Side-chain substitutions in a minibinder against a DUF4304 domain-containing protein

The target was a DUF4304 domain-containing protein from Bacteroidota, possibly a single domain of it, with the sequence: MNIQEGFKIDEPGIFIPWGIDEHMLTQKLNGHGYNHVTTGYYTISCKSLNGLNCMLGFHFEPRKDGFLNELEFFRTDYSDPGKSFTEFQSYFEAEFGKPTLEANGNEGFKNYAWNLDTVQIVHYVFDRFGPEEHMRIKKINKSESTTTAKSKRADSIKRNDNIVTNLWSRLIGK

The starting binder was a helical design of 76 residues: SRRYRRLRAALMLLMRRAAERASGGAQRRRLRNLFRALRSDDFSEDELLYILSYFIARFPGILTEEEEELLRRFSN

Predicted structure:
């Protein structure tokens, strides 16, 4: 799929574009059993990436621009984290190719990243709360926040465009 | 802020209760580690809201509906 345009869910068969807001998401998910977990956060049980059974989370940060800015993939069964990690990595590599970055991570797991033009994909084990897999696709909002400091900086960065990255840095040991 | 402190206190209380209710050792350990992190680290309000979302999404059914509603009220 062209992940820079959006994400294709296989079951239910739905395309989720990055420019979507919460209202448009709930319209697309209507009749498919999604959960509104909390403000700006929705989940659905799905199949994605040609057969991966998982939960898919949608993050909007409605206190900012109100658009979809991150996809989260997880499972509720953590009985075998090593097997789960290998499975997620295999499905994502089959769809998106080899990671662009790799580093040593927690509990003997690698940290992987795909740095694409408009999105970043990350896969790592967070162990501050016990071993837990994190697989995320984040929209890169680089336009205003990567521009050199100018008088308009406050308008372009009202959104914390690195909230997940900041948590990732703190949660994986920095 | 007053909302930040109320949310952090509610999360810590309810994560402790959830850990006591957990049916598996791995789940219980994760909840205890979440509690410990909230006690020891200085999270921003946005990071607490993320942790709230994480907690509700990853531990379905471990809190009562009343407890979940309490957390949601403090997050607004």
């Amino acid at each position: 799929m062209n992940i820079q345009e959006g994400f294709k869910i296989d079951e239910p068969g739905i395309f989720i574009p990055w420019g979507i807001d919460e209202h448009m998401l709930t319209q697309k998910l209507n009749g498919h059993g999604y959960n509104h977990v909390t403000t700006g956060y929705y989940t659905i049980s799905c199949k994605s990436l040609n057969g991966l059974n998982c939960m898919l989370g949608f993050h909007f940060e409605p206190r900012k621009d109100g658009f979809l800015n991150e996809l989260e993939f997880f499972r509720t069964d953590y009985s075998d984290p090593g097997k789960s990690f290998t499975e997620f990595q295999s499905y994502f590599e089959a769809e998106f190719g080899k990671p662009t970055l790799e580093a040593n991570g927690n509990e003997g797991f690698k940290n992987y990243a795909w740095n694409l033009d408009t999105v970043q994909i990350v896969h790592y084990v967070f162990d501050r709360f016990g071993p837990e897999e994190h697989m995320r696709i984040k929209k890169i909002n680089k336009s205003e926040s990567t521009t050199t400091a100018k008088s308009k900086r406050a308008d372009s960065i009202k959104r914390n465009d690195n909230i997940v990255t900041n948590l990732w840095s703190r949660l994986i040991g920095k | 802020s007053r909302r930040y402190r109320r949310l952090r206190a509610a999360l810590m209380l309810l994560m402790r209760r959830a850990a006591e209710r957990a049916s598996g050792g791995a789940q219980r350990r994760r909840l205890r580690n979440l509690f410990r992190a909230l006690r020891s680290d200085d999270f921003s309000e946005d990071e607490l809201l993320y942790i709230l979302s994480y907690f509700i999404a990853r531990f379905p059914g471990i809190l009562t509906e009343e407890e979940e509603e309490l957390l949601r009220r403090f997050s607004n």

The target site comprised strand residues H36, V37, T38, Y41, T43, H59, E72, F74, F126, E132, H134 and R136, and loop residues T39, Y78, R128, F129 and G130. All structures and binding outcomes were computed, and none was tested experimentally. Each design was built from the current lead, initially the starting binder, and compared with it.

The first design combined L34F in binder helix 2 with E47R and Y50F in helix 3. The starting binder had no reliable placement on the target, so the original residues had no assignable contacts. The substitutions were predicted to make a poorer binder. Enlarging the leucine, reversing a charge and removing a hydroxyl left the placement unresolved.

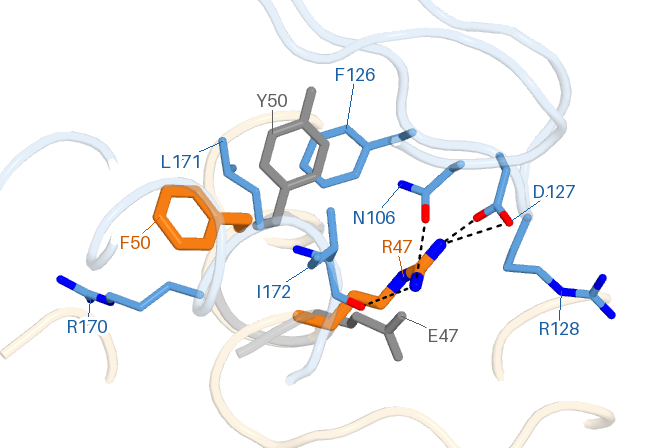
Y50F and E47R near target F126, D127 and R128 in superimposed designs, with old side chains gray, new ones orange and target residues blue. In every panel, a dashed line is a polar contact in that particular model; the text goes by what most predictions agree on, which may be fewer bonds.

The next design replaced three binder arginines, none with known partners, through R3H, R30K and R58Q in helices 1, 2 and 3. Its predicted affinity sank below that of the current lead. It carried less positive charge, but without a dependable model of the complex no cause could be identified.

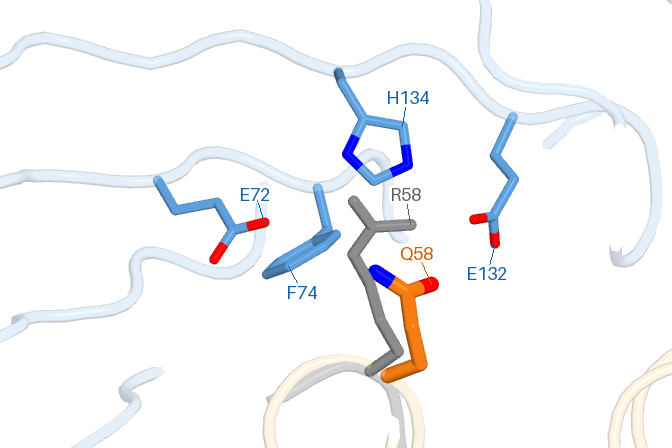
R58Q in superimposed designs, with target E72, F74, E132 and H134.

F43L, in the loop before helix 3, was then combined with E47K and R58A, again at positions with undefined contacts. In simulations, this variant was predicted to bind less favorably than the current lead. It too lacked a credible binding mode, leaving the individual effects unknown.

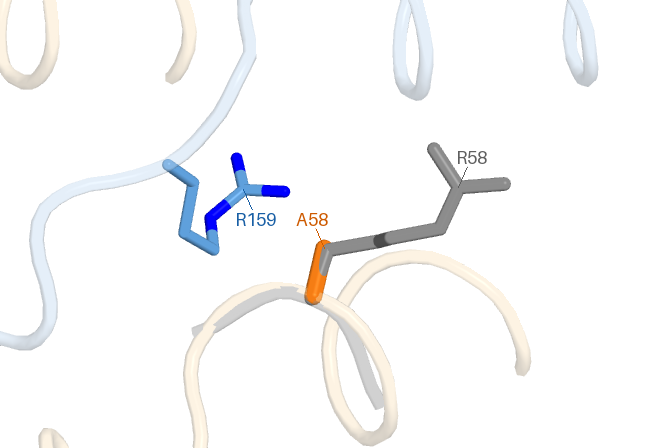
R58A in superimposed designs, with target R159.

L34D, S53R and A57E placed charges at three neutral positions in helices 2 and 3, whose partners were likewise unknown. The set was predicted to weaken binding. No settled interface emerged to explain the result.

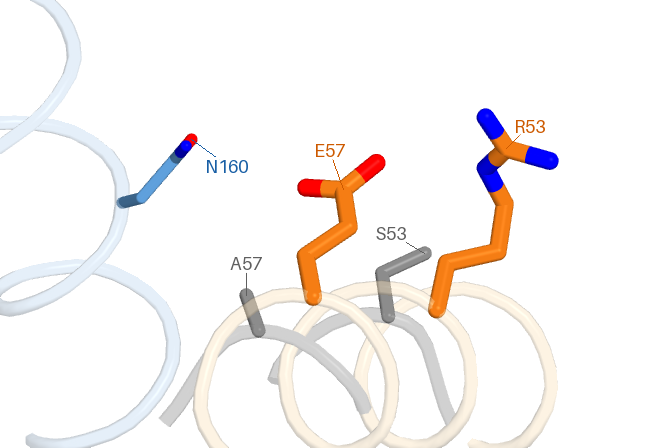
A57E and S53R in superimposed designs, with target N160.

Another design paired R29M in helix 2 with S53E in helix 3, neither of which had established contacts. Its predicted affinity rose, and it became the current lead, now with a defined position on the target. E53 lay against target T38 and Y41, whereas M29 made no persistent contact. The longer side chain at position 53 may have helped seat the helix, although an indirect contribution from R29M could not be excluded.

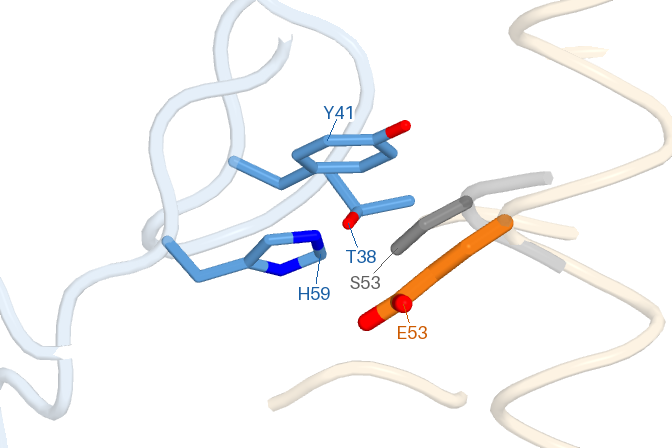
S53E with target T38, Y41 and H59.

R30L, Y54M and A57V followed. Binder R30 had formed a salt bridge with target E132, Y54 had hydrogen-bonded to E132 while packing against it, F126 and F129, and A57 had rested on V37 and Y41. In simulations, the variant was predicted to bind far less favorably and lost its defined placement. Neither leucine nor methionine could replace the polar bonds to E132, a plausible cause, though the bulkier valine may also have interfered.

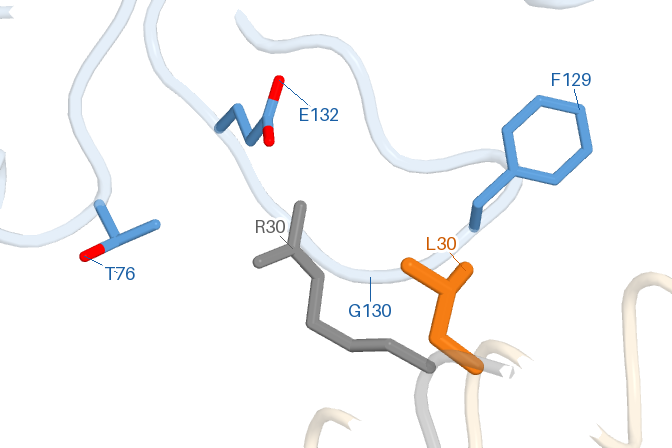
R30L in superimposed designs, with target T76, F129, G130 and E132.

F43L was next made alone, at a loop residue that had touched target L171. It was predicted to yield a better binder and was carried forward. The binder shifted, bringing L43 against target F129, and binder D42 and E47 both gained salt bridges with R128. Binder N33 and L34 lost their packing on F129, D42 lost a backbone hydrogen bond to R170, and R3 approached the like-charged target R63. The smaller leucine probably permitted a fit around R128 and F129 that outweighed these costs.

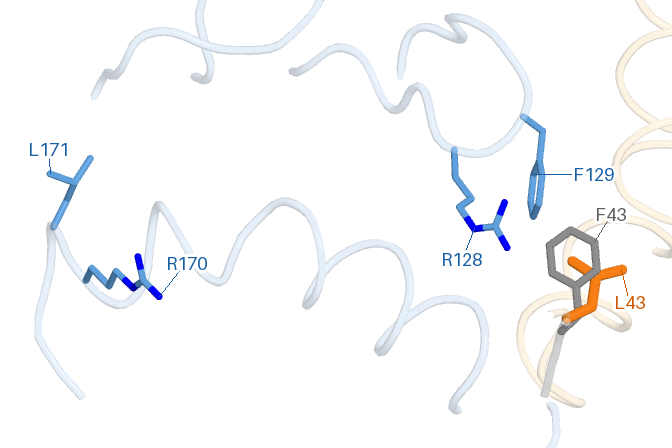
F43L with target R128, F129, R170 and L171.

The following design carried R3E, N33D and L49Q. Binder R3 had been near target R63, N33 had grazed F129 and G130, and L49 in helix 3 had no lasting target contact. Predicted affinity fell far below that of the current lead, and the binding mode became uncertain. Any relief of repulsion at position 3 was insufficient. A carboxylate beside F129, or a polar residue disturbing the binder's own packing at position 49, might have been responsible.

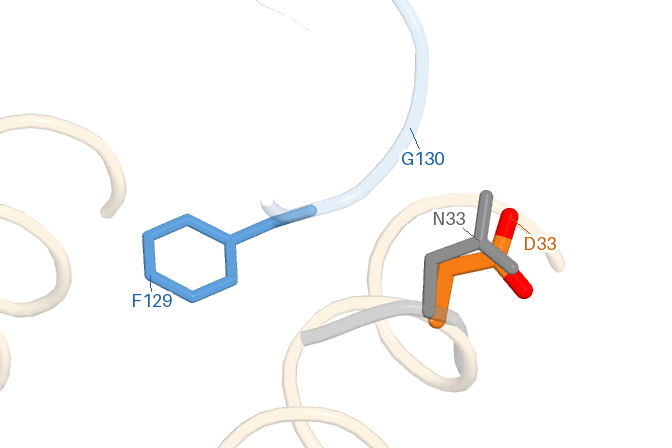
N33D in superimposed designs, with target F129 and G130.

Y50H and E53D shortened two residues of helix 3. Y50 had packed against target F126, F129 and H134 and hydrogen-bonded to H134, while E53 had lain on T38 and Y41. The modeled variant was expected to bind much less favorably, with no reliable placement. The shorter side chains may have failed to reach these surfaces, but their effects were not separated.

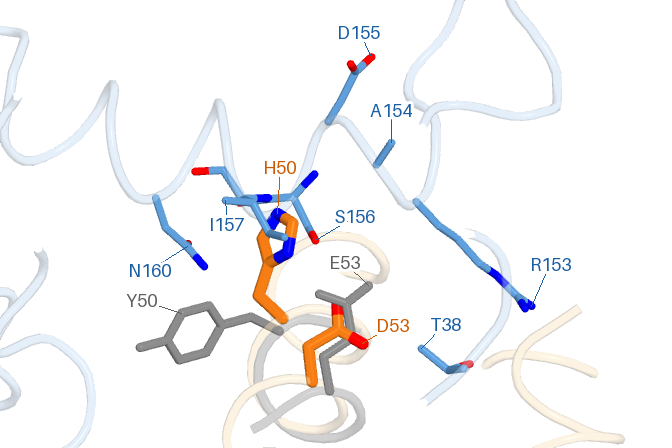
Y50H and E53D in superimposed designs, with target T38 and residues R153 to I157.

E53Q alone removed the charge from the residue resting on target T38 and Y41 while preserving its length. It was predicted to give a poorer binder. Q53 kept both contacts and added a hydrogen bond to T38, but the binder moved. Binder L43 and E47 lost their packing on F129, N33 and L34 regained theirs, and the salt bridge from D42 to R128 disappeared. The rearrangement apparently cost more than the new bond supplied.

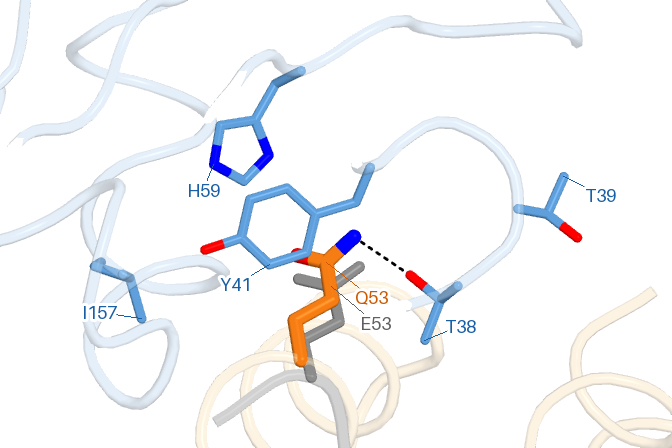
E53Q with target T38, T39, Y41 and H59.

E53Q was then combined with E47D and I56L, all in helix 3. Besides the contacts of E53 with target T38 and Y41, E47 had paired with R128 and touched F129, and I56 had packed on V37. Predicted affinity rose, and this design became the current lead. D47 and L56 kept their predecessors' partners, Q53 packed on Y41, and binder N33 settled against G130. The links from binder D42 to R128, A57 to V37 and R72 to the H36 backbone were lost. Since E53Q alone had been unfavorable, the gain probably depended on E47D, I56L or both, although the contacts did not clearly account for it.

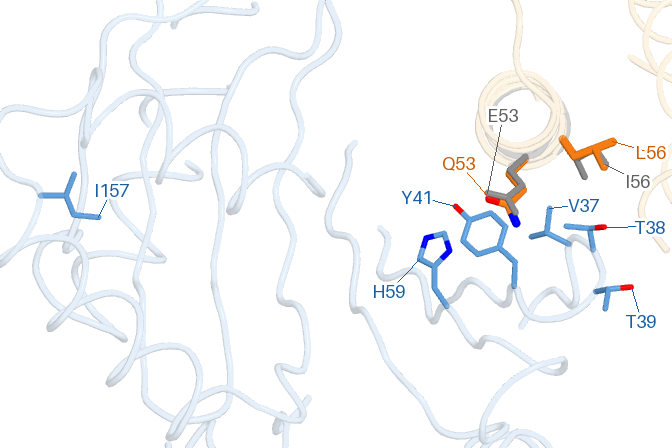
E53Q and I56L with target V37, T38, T39 and Y41.

Q27E and L34M in helix 2 were introduced with R73A in helix 4. Of the original residues, only L34 had reached the target, brushing F129. In simulations, the variant was predicted to bind far less favorably. M34 packed on F129, E27 skimmed T76 and A73 remained out of contact. The binder shifted, and its R30 and N33 gained hydrogen bonds to the target backbone, but D47 left F129 and Y54 lost its bond to E132. Closer engagement of helix 2 may have come at the expense of helix 3.

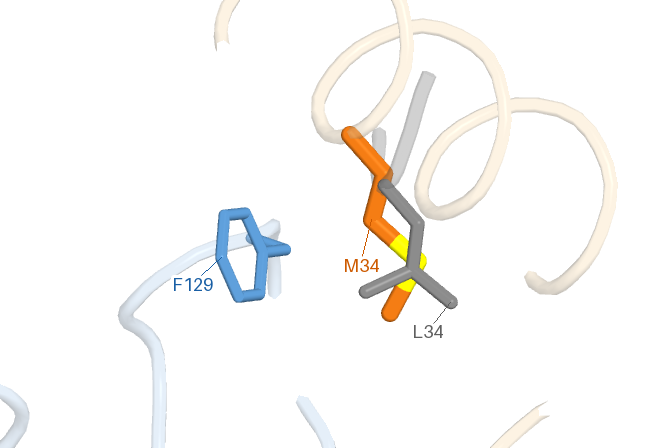
L34M in superimposed designs, with target F129.

I51Y replaced a helix 3 isoleucine that had packed on target F129. The substitution was predicted to make a much poorer binder. Y51 still touched F129 and hydrogen-bonded to R128, but the binder was displaced, separating L43 from F129 and breaking the salt bridge between D47 and R128. Binder R30 and N33 moved onto F129. The aromatic ring was probably too large for the space the isoleucine had filled.

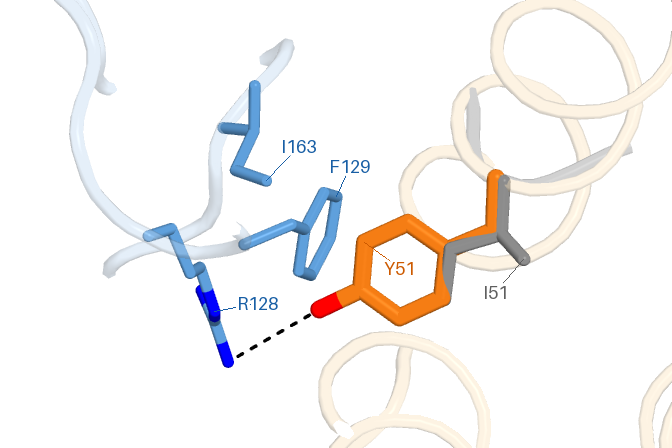
I51Y in superimposed designs, with target R128, F129 and I163.

Y54A and A57L redistributed bulk along helix 3, where Y54 had packed against and hydrogen-bonded to target E132 and A57 had touched Y41. Predicted affinity sank far below that of the current lead. A54 made no sustained contact, while L57 reached V37, Y41 and F74. Loss of the tyrosine was a likely cause, as with Y54M, but both designs also enlarged position 57, so crowding remained possible.

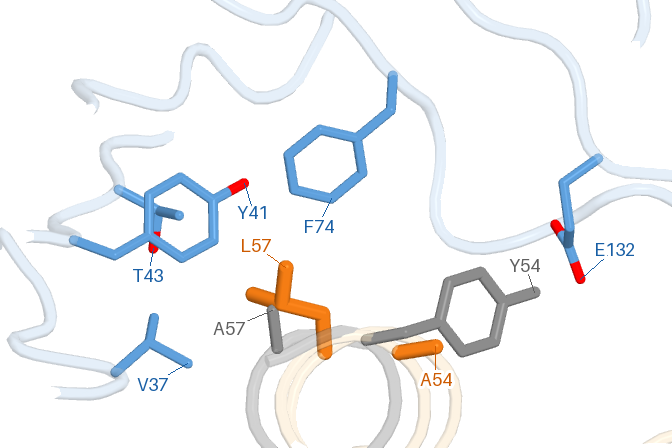
A57L and Y54A with target V37, Y41, F74 and E132.

G24S altered a binder loop residue that had no regular contact with the target. The modeled variant was expected to bind about as favorably as the current lead, which was retained. S24 also stayed clear of the interface, which probably explained the tolerance.

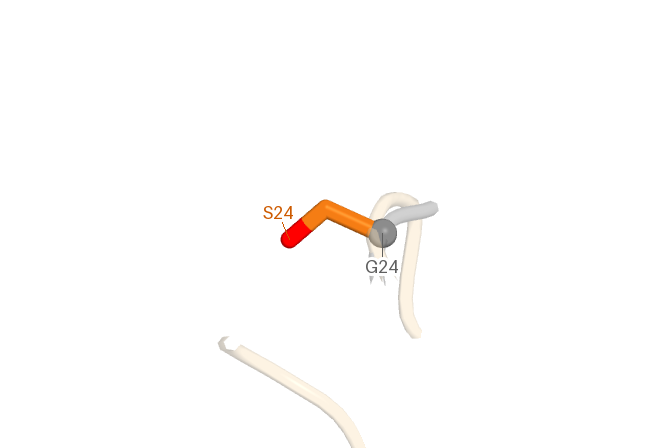
G24S in superimposed designs, with no target residue close enough to be drawn.

The best design overall differed from the start by R29M, F43L, E47D, S53Q and I56L. It had a confidently modeled interface and was predicted to bind far better than the starting binder. Its sequence was: SRRYRRLRAALMLLMRRAAERASGGAQRMRLRNLFRALRSDDLSEDDLLYILQYFLARFPGILTEEEEELLRRFSN

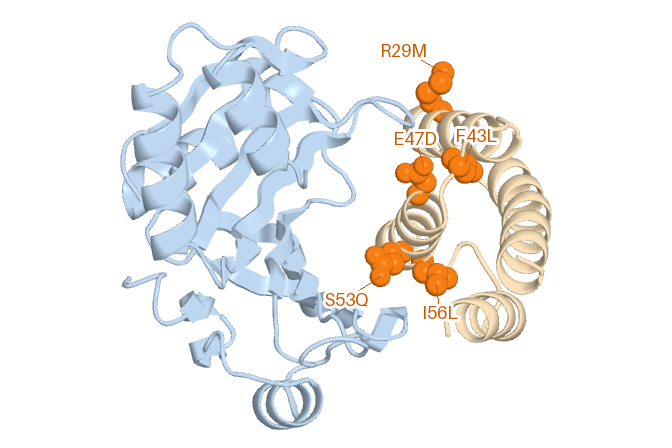
The final complex, with the target pale blue, the binder pale orange and side chains that differ from the start as orange spheres.

The predictions favored an interface carried mainly by binder helix 3. Target F129 was enclosed by binder A37, L43, D47, Y50 and I51, with leucine preferred to phenylalanine at position 43, isoleucine preferred to tyrosine at 51, and an acid at 47 pairing with R128. Tyrosines at 50 and 54 supplied both packing and hydrogen bonds, to H134 and E132 respectively, while R58 formed salt bridges with target E72 and E132 and lay against F74. These three residues appeared worth preserving, although none was replaced in isolation. Target V37 and Y41 accommodated an aliphatic residue at 56, alanine at 57 and glutamate or glutamine at 53, the glutamine being favored only alongside D47 and L56. Binder R72, S75 and N76 added hydrogen bonds to the V37 backbone, T38 and T39.

The models argued against extra bulk at positions 43 and 51, and against designs that removed the polar partners of target E132. Changes that drew binder N33 or L34 onto F129 also fared poorly, even when they added hydrogen bonds. New contacts did not compensate, in these predictions, for loosening the hold of helix 3 and its preceding loop on R128, F129 and E132.